Engineer: The target is a bacterial lipocalin family protein: MRPLYAFALFLLALTSSCTSYPPLPTVQSVDLDRFLGDWYVIGHIPASSEASAYNAVESYRRGEDGEILTTYTFRDGGFDGPIESMHPTGYVTDQATHATWGMRFAWWWPFKLEYLITYLDDDYRTTIIGRTARDYAWIMSRDPRVSEREFAMLVEELRRQGYETAKVRRVPHRWPDPELDAARSKSE

The starting minibinder is: MPPEFPDELNEFLYDAQSDSDSPDRRRKSELARELQDVYLDALDAGASPDEAGEAVFELYRRQ

Co-folded model of the target and the binder:
Amino acid sequence: MRPLYAFALFLLALTSSCTSYPPLPTVQSVDLDRFLGDWYVIGHIPASSEASAYNAVESYRRGEDGEILTTYTFRDGGFDGPIESMHPTGYVTDQATHATWGMRFAWWWPFKLEYLITYLDDDYRTTIIGRTARDYAWIMSRDPRVSEREFAMLVEELRRQGYETAKVRRVPHRWPDPELDAARSKSE
Amino acid sequence: MPPEFPDELNEFLYDAQSDSDSPDRRRKSELARELQDVYLDALDAGASPDEAGEAVFELYRRQ
Repeated sequence: MRPLYAFALFLLALTSSCTSYPPLPTVQSVDLDRFLGDWYVIGHIPASSEASAYNAVESYRRGEDGEILTTYTFRDGGFDGPIESMHPTGYVTDQATHATWGMRFAWWWPFKLEYLITYLDDDYRTTIIGRTARDYAWIMSRDPRVSEREFAMLVEELRRQGYETAKVRRVPHRWPDPELDAARSKSE
Repeated sequence: MPPEFPDELNEFLYDAQSDSDSPDRRRKSELARELQDVYLDALDAGASPDEAGEAVFELYRRQ
């Protein structure tokens, strides 16, 4: 029975180590003031509520206490779909980099979602948001139109980070969308 | 509560914020209110945030 115990213990150790995720490094430094403003979500590995998003825009502004006030807007199911608007609050939890945030979606629920800035180009024109679990990702741009080559490079960066890039959905964008813009501006 | 539950509930609360008047959205919004009441009632009774979160998990998993 000793060989069976050793084999079983080895298998249990392997299954235990399979429940951990390798670290996901962030960018080394983010100037938060340059990061603020509007970001078009051009691709994602989405949460269920945004899986059919069109014209998705994530907007950041600074709150009075250093928090990041967020407005996330999209059309659900099509360019003429219902407008969805969410207002999570970001809290920067790594003051050395400013690249690790915790996101809160309801004032009464204190547990925060991990939000990692894992790519940011030097001109703050494109960024990738990720999570240690590699369960969700957001590819964001200052311009809703990026070349096929540039989009492919950003998806390859996700693959290098350990994501299953077959899960990436390209977010459709068609502008102008004055009603969605008005909804975002009013909530800001 | 399972260690992944705080994230799962954040996703649910995110989804429950829709302004849609669909029966599905109304059901999620009603559940979200019940979960909030359970959490706040537990805190008012002296529970820690983790203990209040456990009470929320118990209600949520029965749905």

Analyst: All structures and binding changes here are computed predictions, not laboratory measurements.

Engineer: How is the binder with N10→K and D19→N predicted to bind, compared with the start?

Analyst: Far more weakly, with no reliable placement on the target. The binder's N10, in helix 1, lies against the target's F105 and L113 and hydrogen-bonds to the backbone of F111, while the binder's loop residue D19 only grazes the target's E84. A long, charged lysine may suit that greasy site poorly, but either substitution could be responsible.

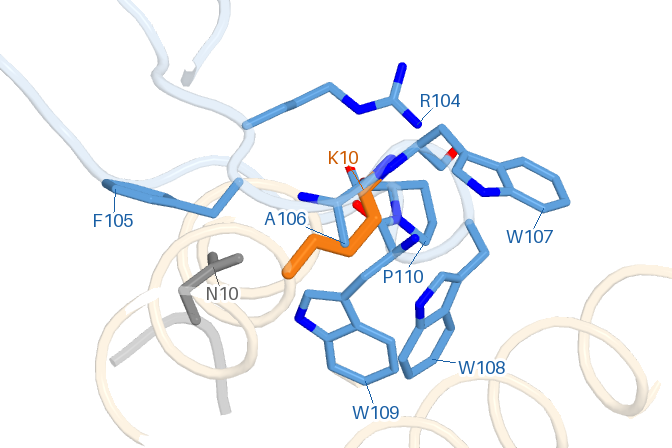
N10→K overlaid on the starting pose near the target's F105 and W109, with the old side chain gray, the new one orange and target residues blue. Only one of the repeated predictions is pictured each time, with dashes for its possible hydrogen bonds; the text goes by what most predictions agree on, which may be fewer bonds.

Engineer: What happens to predicted binding with Y39→F?

Analyst: It goes down, and the placement becomes uncertain. The binder's Y39, in helix 2, rests on the target's W108, W109 and P110. Phenylalanine keeps the ring, so the hydroxyl seems to matter, though the contacts don't show why.

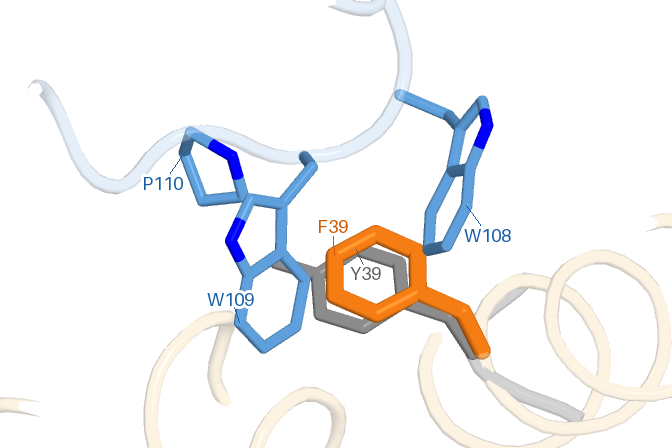
Y39→F overlaid on the starting pose, beside the target's W108, W109 and P110.

Engineer: Is the variant with S18→E and L40→Q worth pursuing?

Analyst: No, it is predicted to bind much worse, without settling into a clear position. The binder's S18, in the loop after helix 1, hydrogen-bonds to the target's E84, which could repel a glutamate. In helix 2, glutamine replaces a hydrophobic partner for the target's W107 with a polar one.

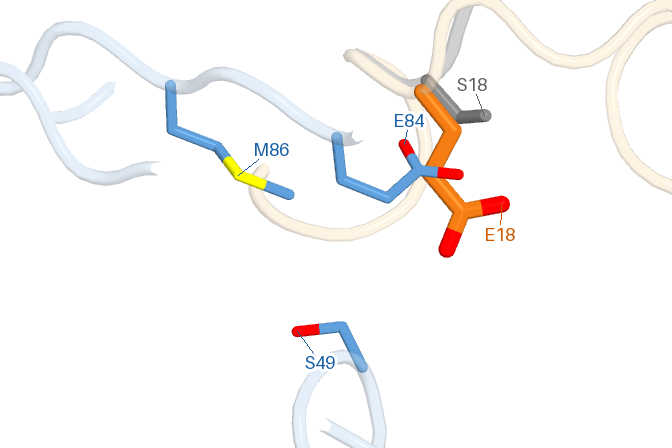
S18→E overlaid on the starting pose, near the target's S49, E84 and M86.

Engineer: Do L9→V and N10→W give the target a stronger partner?

Analyst: No, a far weaker one in the prediction, with no trustworthy complex. Valine shortens the helix 1 side chain touching the target's W109. Tryptophan may be too bulky to reproduce the binder's N10 hydrogen bond to the target's backbone.

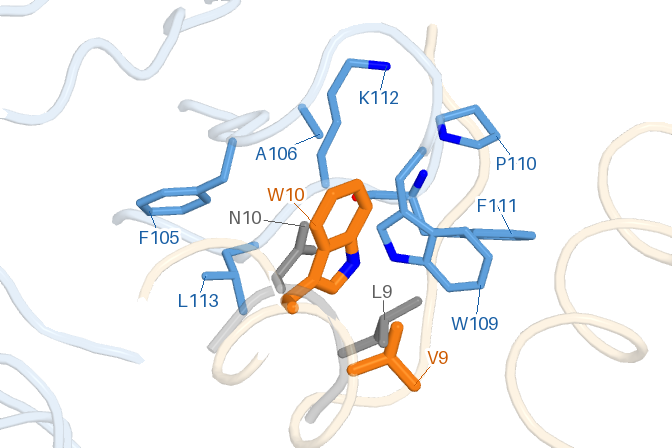
L9→V and N10→W overlaid on the starting pose, among the target's F105, W109, F111 and L113.

Engineer: What consequence does Q17→S have?

Analyst: Predicted binding becomes much weaker, and the binder's position is unresolved. Its Q17, in helix 1, hydrogen-bonds to the backbone of the target's F105. Serine is also polar, but probably too short to reach.

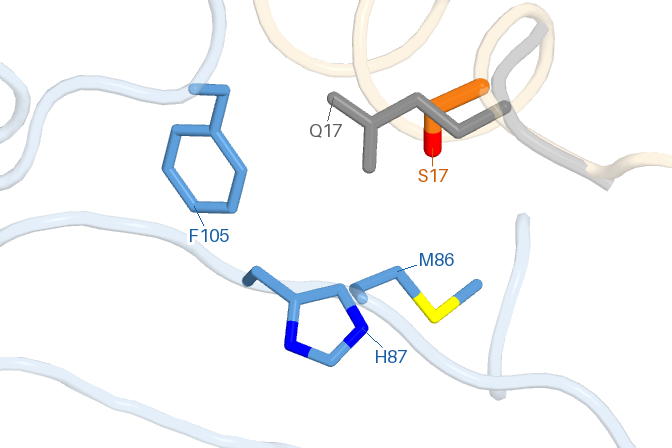
Q17→S overlaid on the starting pose, near the target's M86, H87 and F105.

Engineer: Describe how the variant with Y14→H and Q17→R compares with the incumbent, still the starting design.

Analyst: It is expected to bind far more weakly, with no dependable geometry. The binder's Y14, in helix 1, nestles among the target's S49, Y72, M86 and F105, and histidine offers less hydrophobic surface. Losing the binder's Q17 might be enough on its own, given the previous trial.

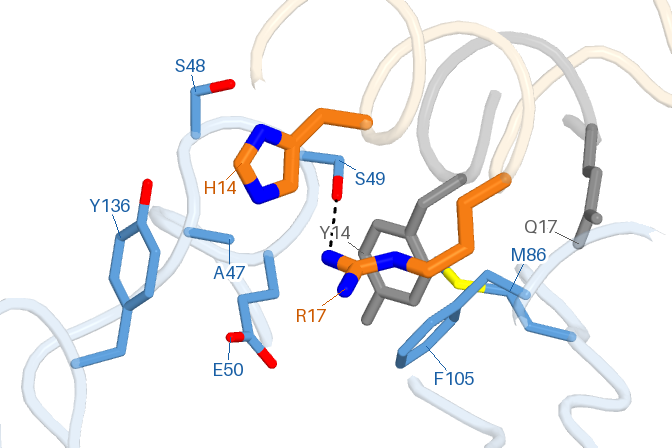
Y14→H and Q17→R near the target's S49, M86 and F105.

Engineer: What happens to binding with Y14→R and S18→F?

Analyst: It is predicted to rise sharply, making this the incumbent. The binder's R14 keeps contact with the target's M86 and F105. Its F18 trades the serine's hydrogen bond for packing against the target's S49, F74, E84 and M86. The binder's D19 now hydrogen-bonds to the target's E84 and S85, and its S20 to that same glutamate. The ring plausibly covers a hydrophobic patch and seats the loop, though neither substitution is tested alone.

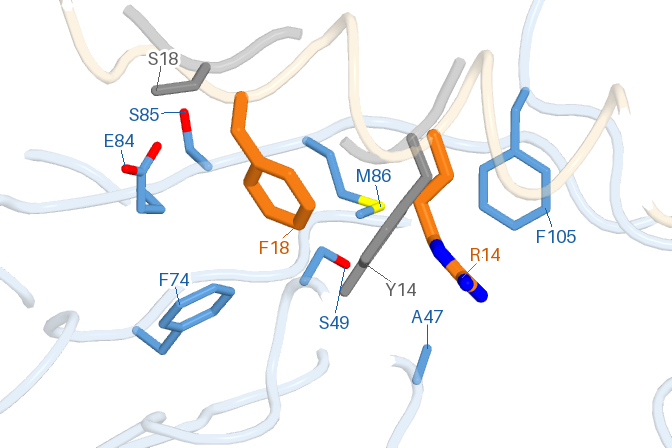
Y14→R and S18→F beside the target's S49, F74, E84, M86 and F105.

Engineer: Is Q17→S worth pursuing on this incumbent?

Analyst: No, predicted binding is much worse. Serine gives up the hydrogen bond to the target's F105 backbone and the packing on M86, merely brushing both residues. The binder's M1, P6 and D7 also lose contacts. The same result in both backgrounds suggests that glutamine's reach matters.

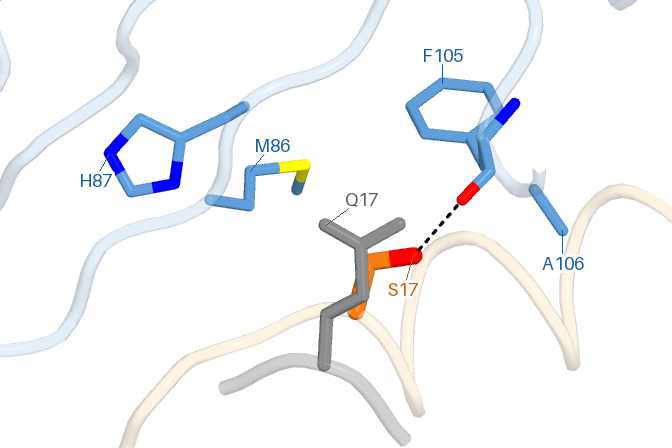
Q17→S near the target's M86, H87 and F105.

Engineer: Do F18→M and V56→T make a stronger partner?

Analyst: No, a much weaker one is predicted, and its placement is unreliable. Flexible methionine may cover the target's F74 and M86 less well than a flat ring. In the binder's helix 3, threonine puts a hydroxyl where valine meets the target's W109.

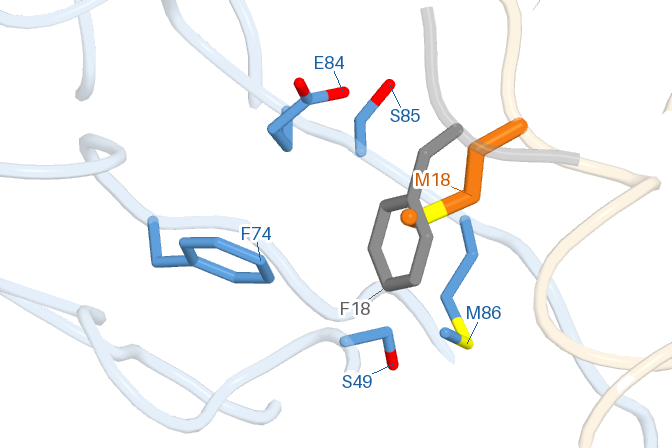
F18→M overlaid on the incumbent's pose, near the target's S49, F74, E84 and M86.

Engineer: What consequence do D15→V and V56→A have?

Analyst: Modelled binding becomes far weaker, with no convincing arrangement. Valine cannot make the hydrogen bond from the binder's D15, in helix 1, to the target's S49, and alanine offers the target's W109 less surface. Either loss could explain it.

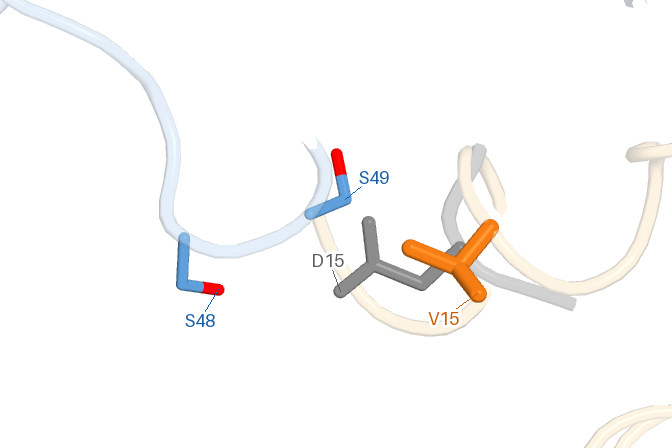
D15→V beside the target's S48 and S49.

Engineer: How does the variant with F5→V and L40→Y compare with the incumbent?

Analyst: It is predicted to bind far more weakly, although both new side chains touch the target. The binder's V5, in helix 1, adds the target's F111 to its W109 contact, and the binder's Y40 adds the target's W108 to W107. However, the binder's M1 and P6 lose their hold on the target's F111, its P6 loses a backbone hydrogen bond to the target's W109, and its D7 approaches the target's like-charged D135. Those shifts may outweigh the local gains.

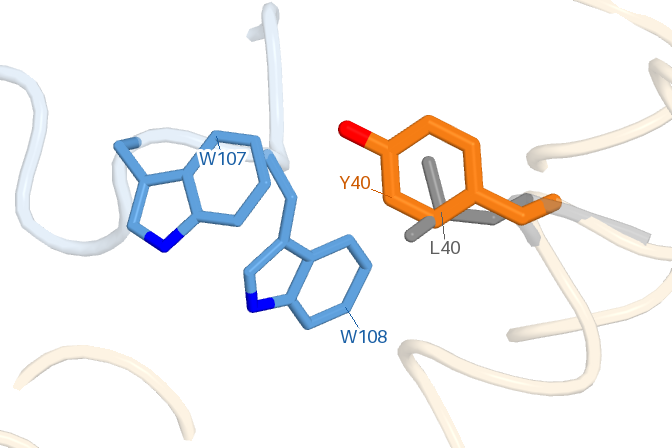
L40→Y beside the target's W107 and W108.

Engineer: What happens with N10→Y and R14→Y?

Analyst: Predicted binding falls steeply, leaving no well-defined complex. The binder's position 14, facing the target's M86 and F105, held tyrosine at the start, so suspicion falls on losing the compact, hydrogen-bonding N10. Still, the restored tyrosine could crowd the binder's F18.

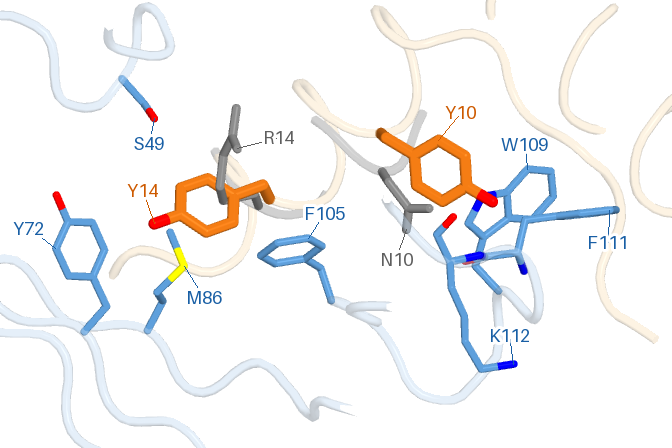
N10→Y and R14→Y overlaid on the incumbent's pose, near the target's M86, F105 and F111.

Engineer: Is the variant with P6→I and D19→S worth pursuing?

Analyst: Yes, it is predicted to bind better and becomes the incumbent. In helix 1, the binder's I6 keeps proline's contact with the target's F111 but loses its backbone hydrogen bond to W109. The binder's M1 and N10 now engage that tryptophan, while its F5 lets go. The binder's S19 retains the loop's hydrogen bonds and adds bonding to the target's S85 backbone. Removing a negative charge near the target's E84 may help too, but the credit can't be divided.

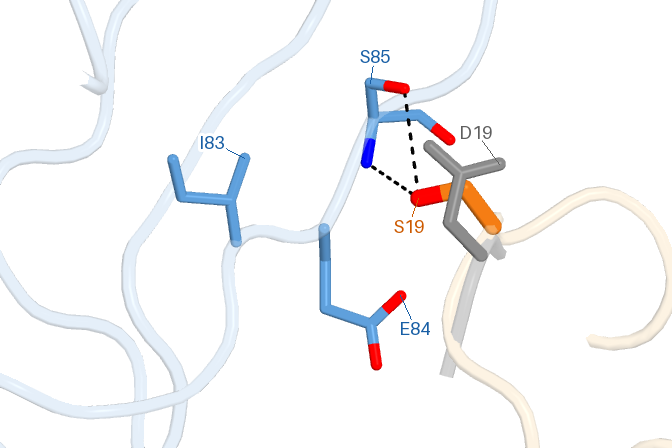
D19→S alongside the target's I83, E84 and S85.

Engineer: Does E11→I give the target a stronger partner?

Analyst: Yes, a stronger one in the prediction, and it is carried forward. The binder's E11, in helix 1, hydrogen-bonds to the target's Y136 but sits near its negatively charged D135. Isoleucine gives up that bond and lies against the target's L113 and Y136. Less repulsion and more hydrophobic contact probably repay the loss.

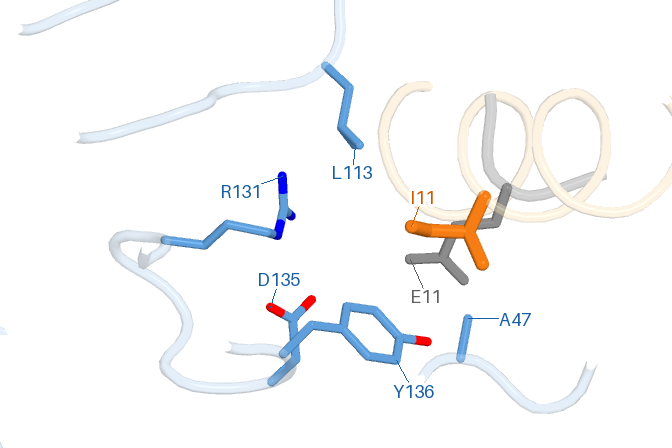
E11→I among the target's L113, D135 and Y136.

Engineer: What consequence does D50→S have?

Analyst: Essentially none for predicted binding, so the incumbent stays. Either side chain at this helix 3 position only skims the target's F111, presumably leaving little to gain or lose.

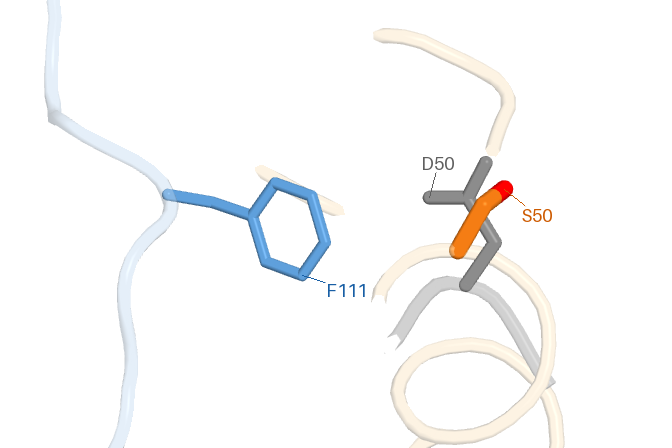
D50→S near the target's F111.

Engineer: Describe how the variant with D15→E and P49→D binds.

Analyst: About as the incumbent does, by prediction, and it isn't kept. Glutamate preserves the packing and hydrogen bond with the target's S49. The binder's position 49, in helix 3, stays at the fringe, near the target's F111 and now P110. A new contact between the binder's F18 and the target's E50 brings no evident benefit.

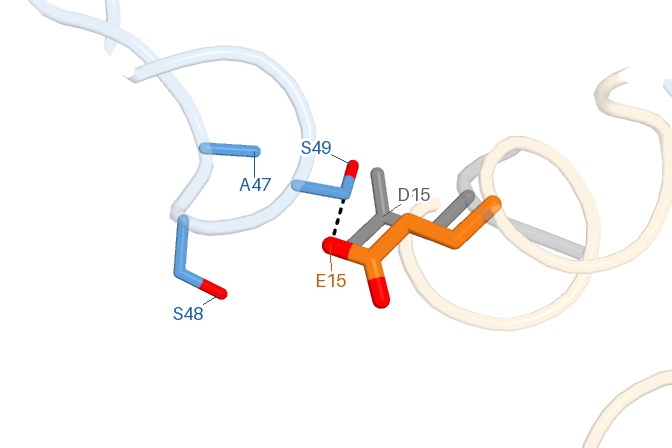
D15→E beside the target's A47, S48 and S49.

Engineer: What happens with L9→F and R14→N?

Analyst: Predicted binding drops sharply. The binder's F9 reaches the target's W108 as well as W109. Its N14 still touches the target's M86 and F105, but lacks the salt bridge to E50 that arginine makes in the incumbent. The binder's N10 also loses hydrogen bonds to the target's W109 and K112, and the binder's Q17 slips off the target's M86. Extra aromatic contact apparently doesn't compensate.

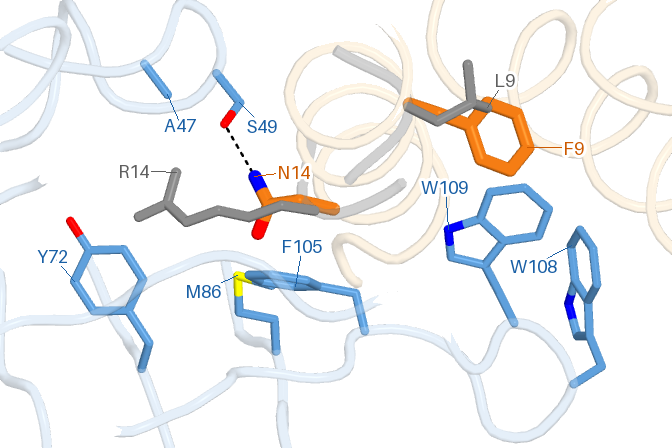
L9→F and R14→N near the target's M86, F105, W108 and W109.

Engineer: Which design is best overall?

Analyst: The one carrying P6→I, E11→I, Y14→R, S18→F and D19→S. It is predicted to bind far better than the start, with a confidently modelled interface.

Its sequence is: MPPEFIDELNIFLRDAQFSSDSPDRRRKSELARELQDVYLDALDAGASPDEAGEAVFELYRRQ

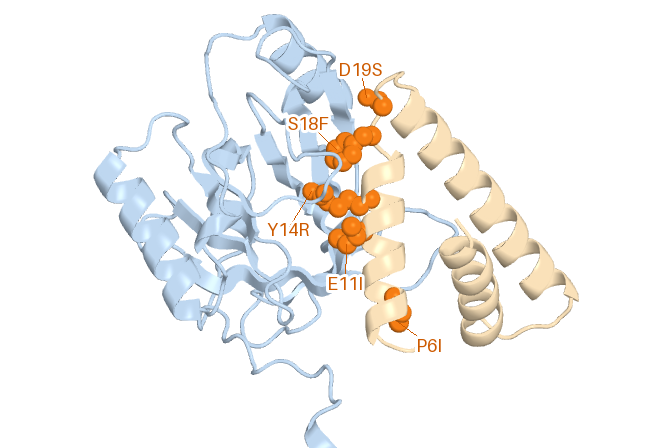
The final complex, with the target pale blue, the binder pale orange and side chains that differ from the start as orange spheres.

Engineer: What does this target want from a binder?

Analyst: The predictions favor hydrophobic cover for the target's W108–F111 loop, supplied by the binder's M1, I6, L9, L13, L35, Y39 and V56. Within the binder, they also favor a nonpolar residue at 11 against the target's L113 and Y136, and an aromatic ring at 18 against the target's F74 and M86, paired with arginine at 14 reaching the target's E50.

Polar groups need the right reach. The predictions favor the binder's N10 and Q17 for bonding to the target's backbone, and an acid at 15 for the target's S49. Serines at binder positions 19 and 20 bond along the target's E84–S85 strand, and the binder's D7 pairs with the target's R131. Binder positions 49 and 50 appear tolerant.

Avoid shortening the binder's Q17, removing its Y39 hydroxyl or placing an acid at 11 near the target's D135. Bulky replacements for the binder's N10, smaller or more polar ones for its V56, and an acid at 18 also look unfavorable, though that evidence comes only from paired substitutions.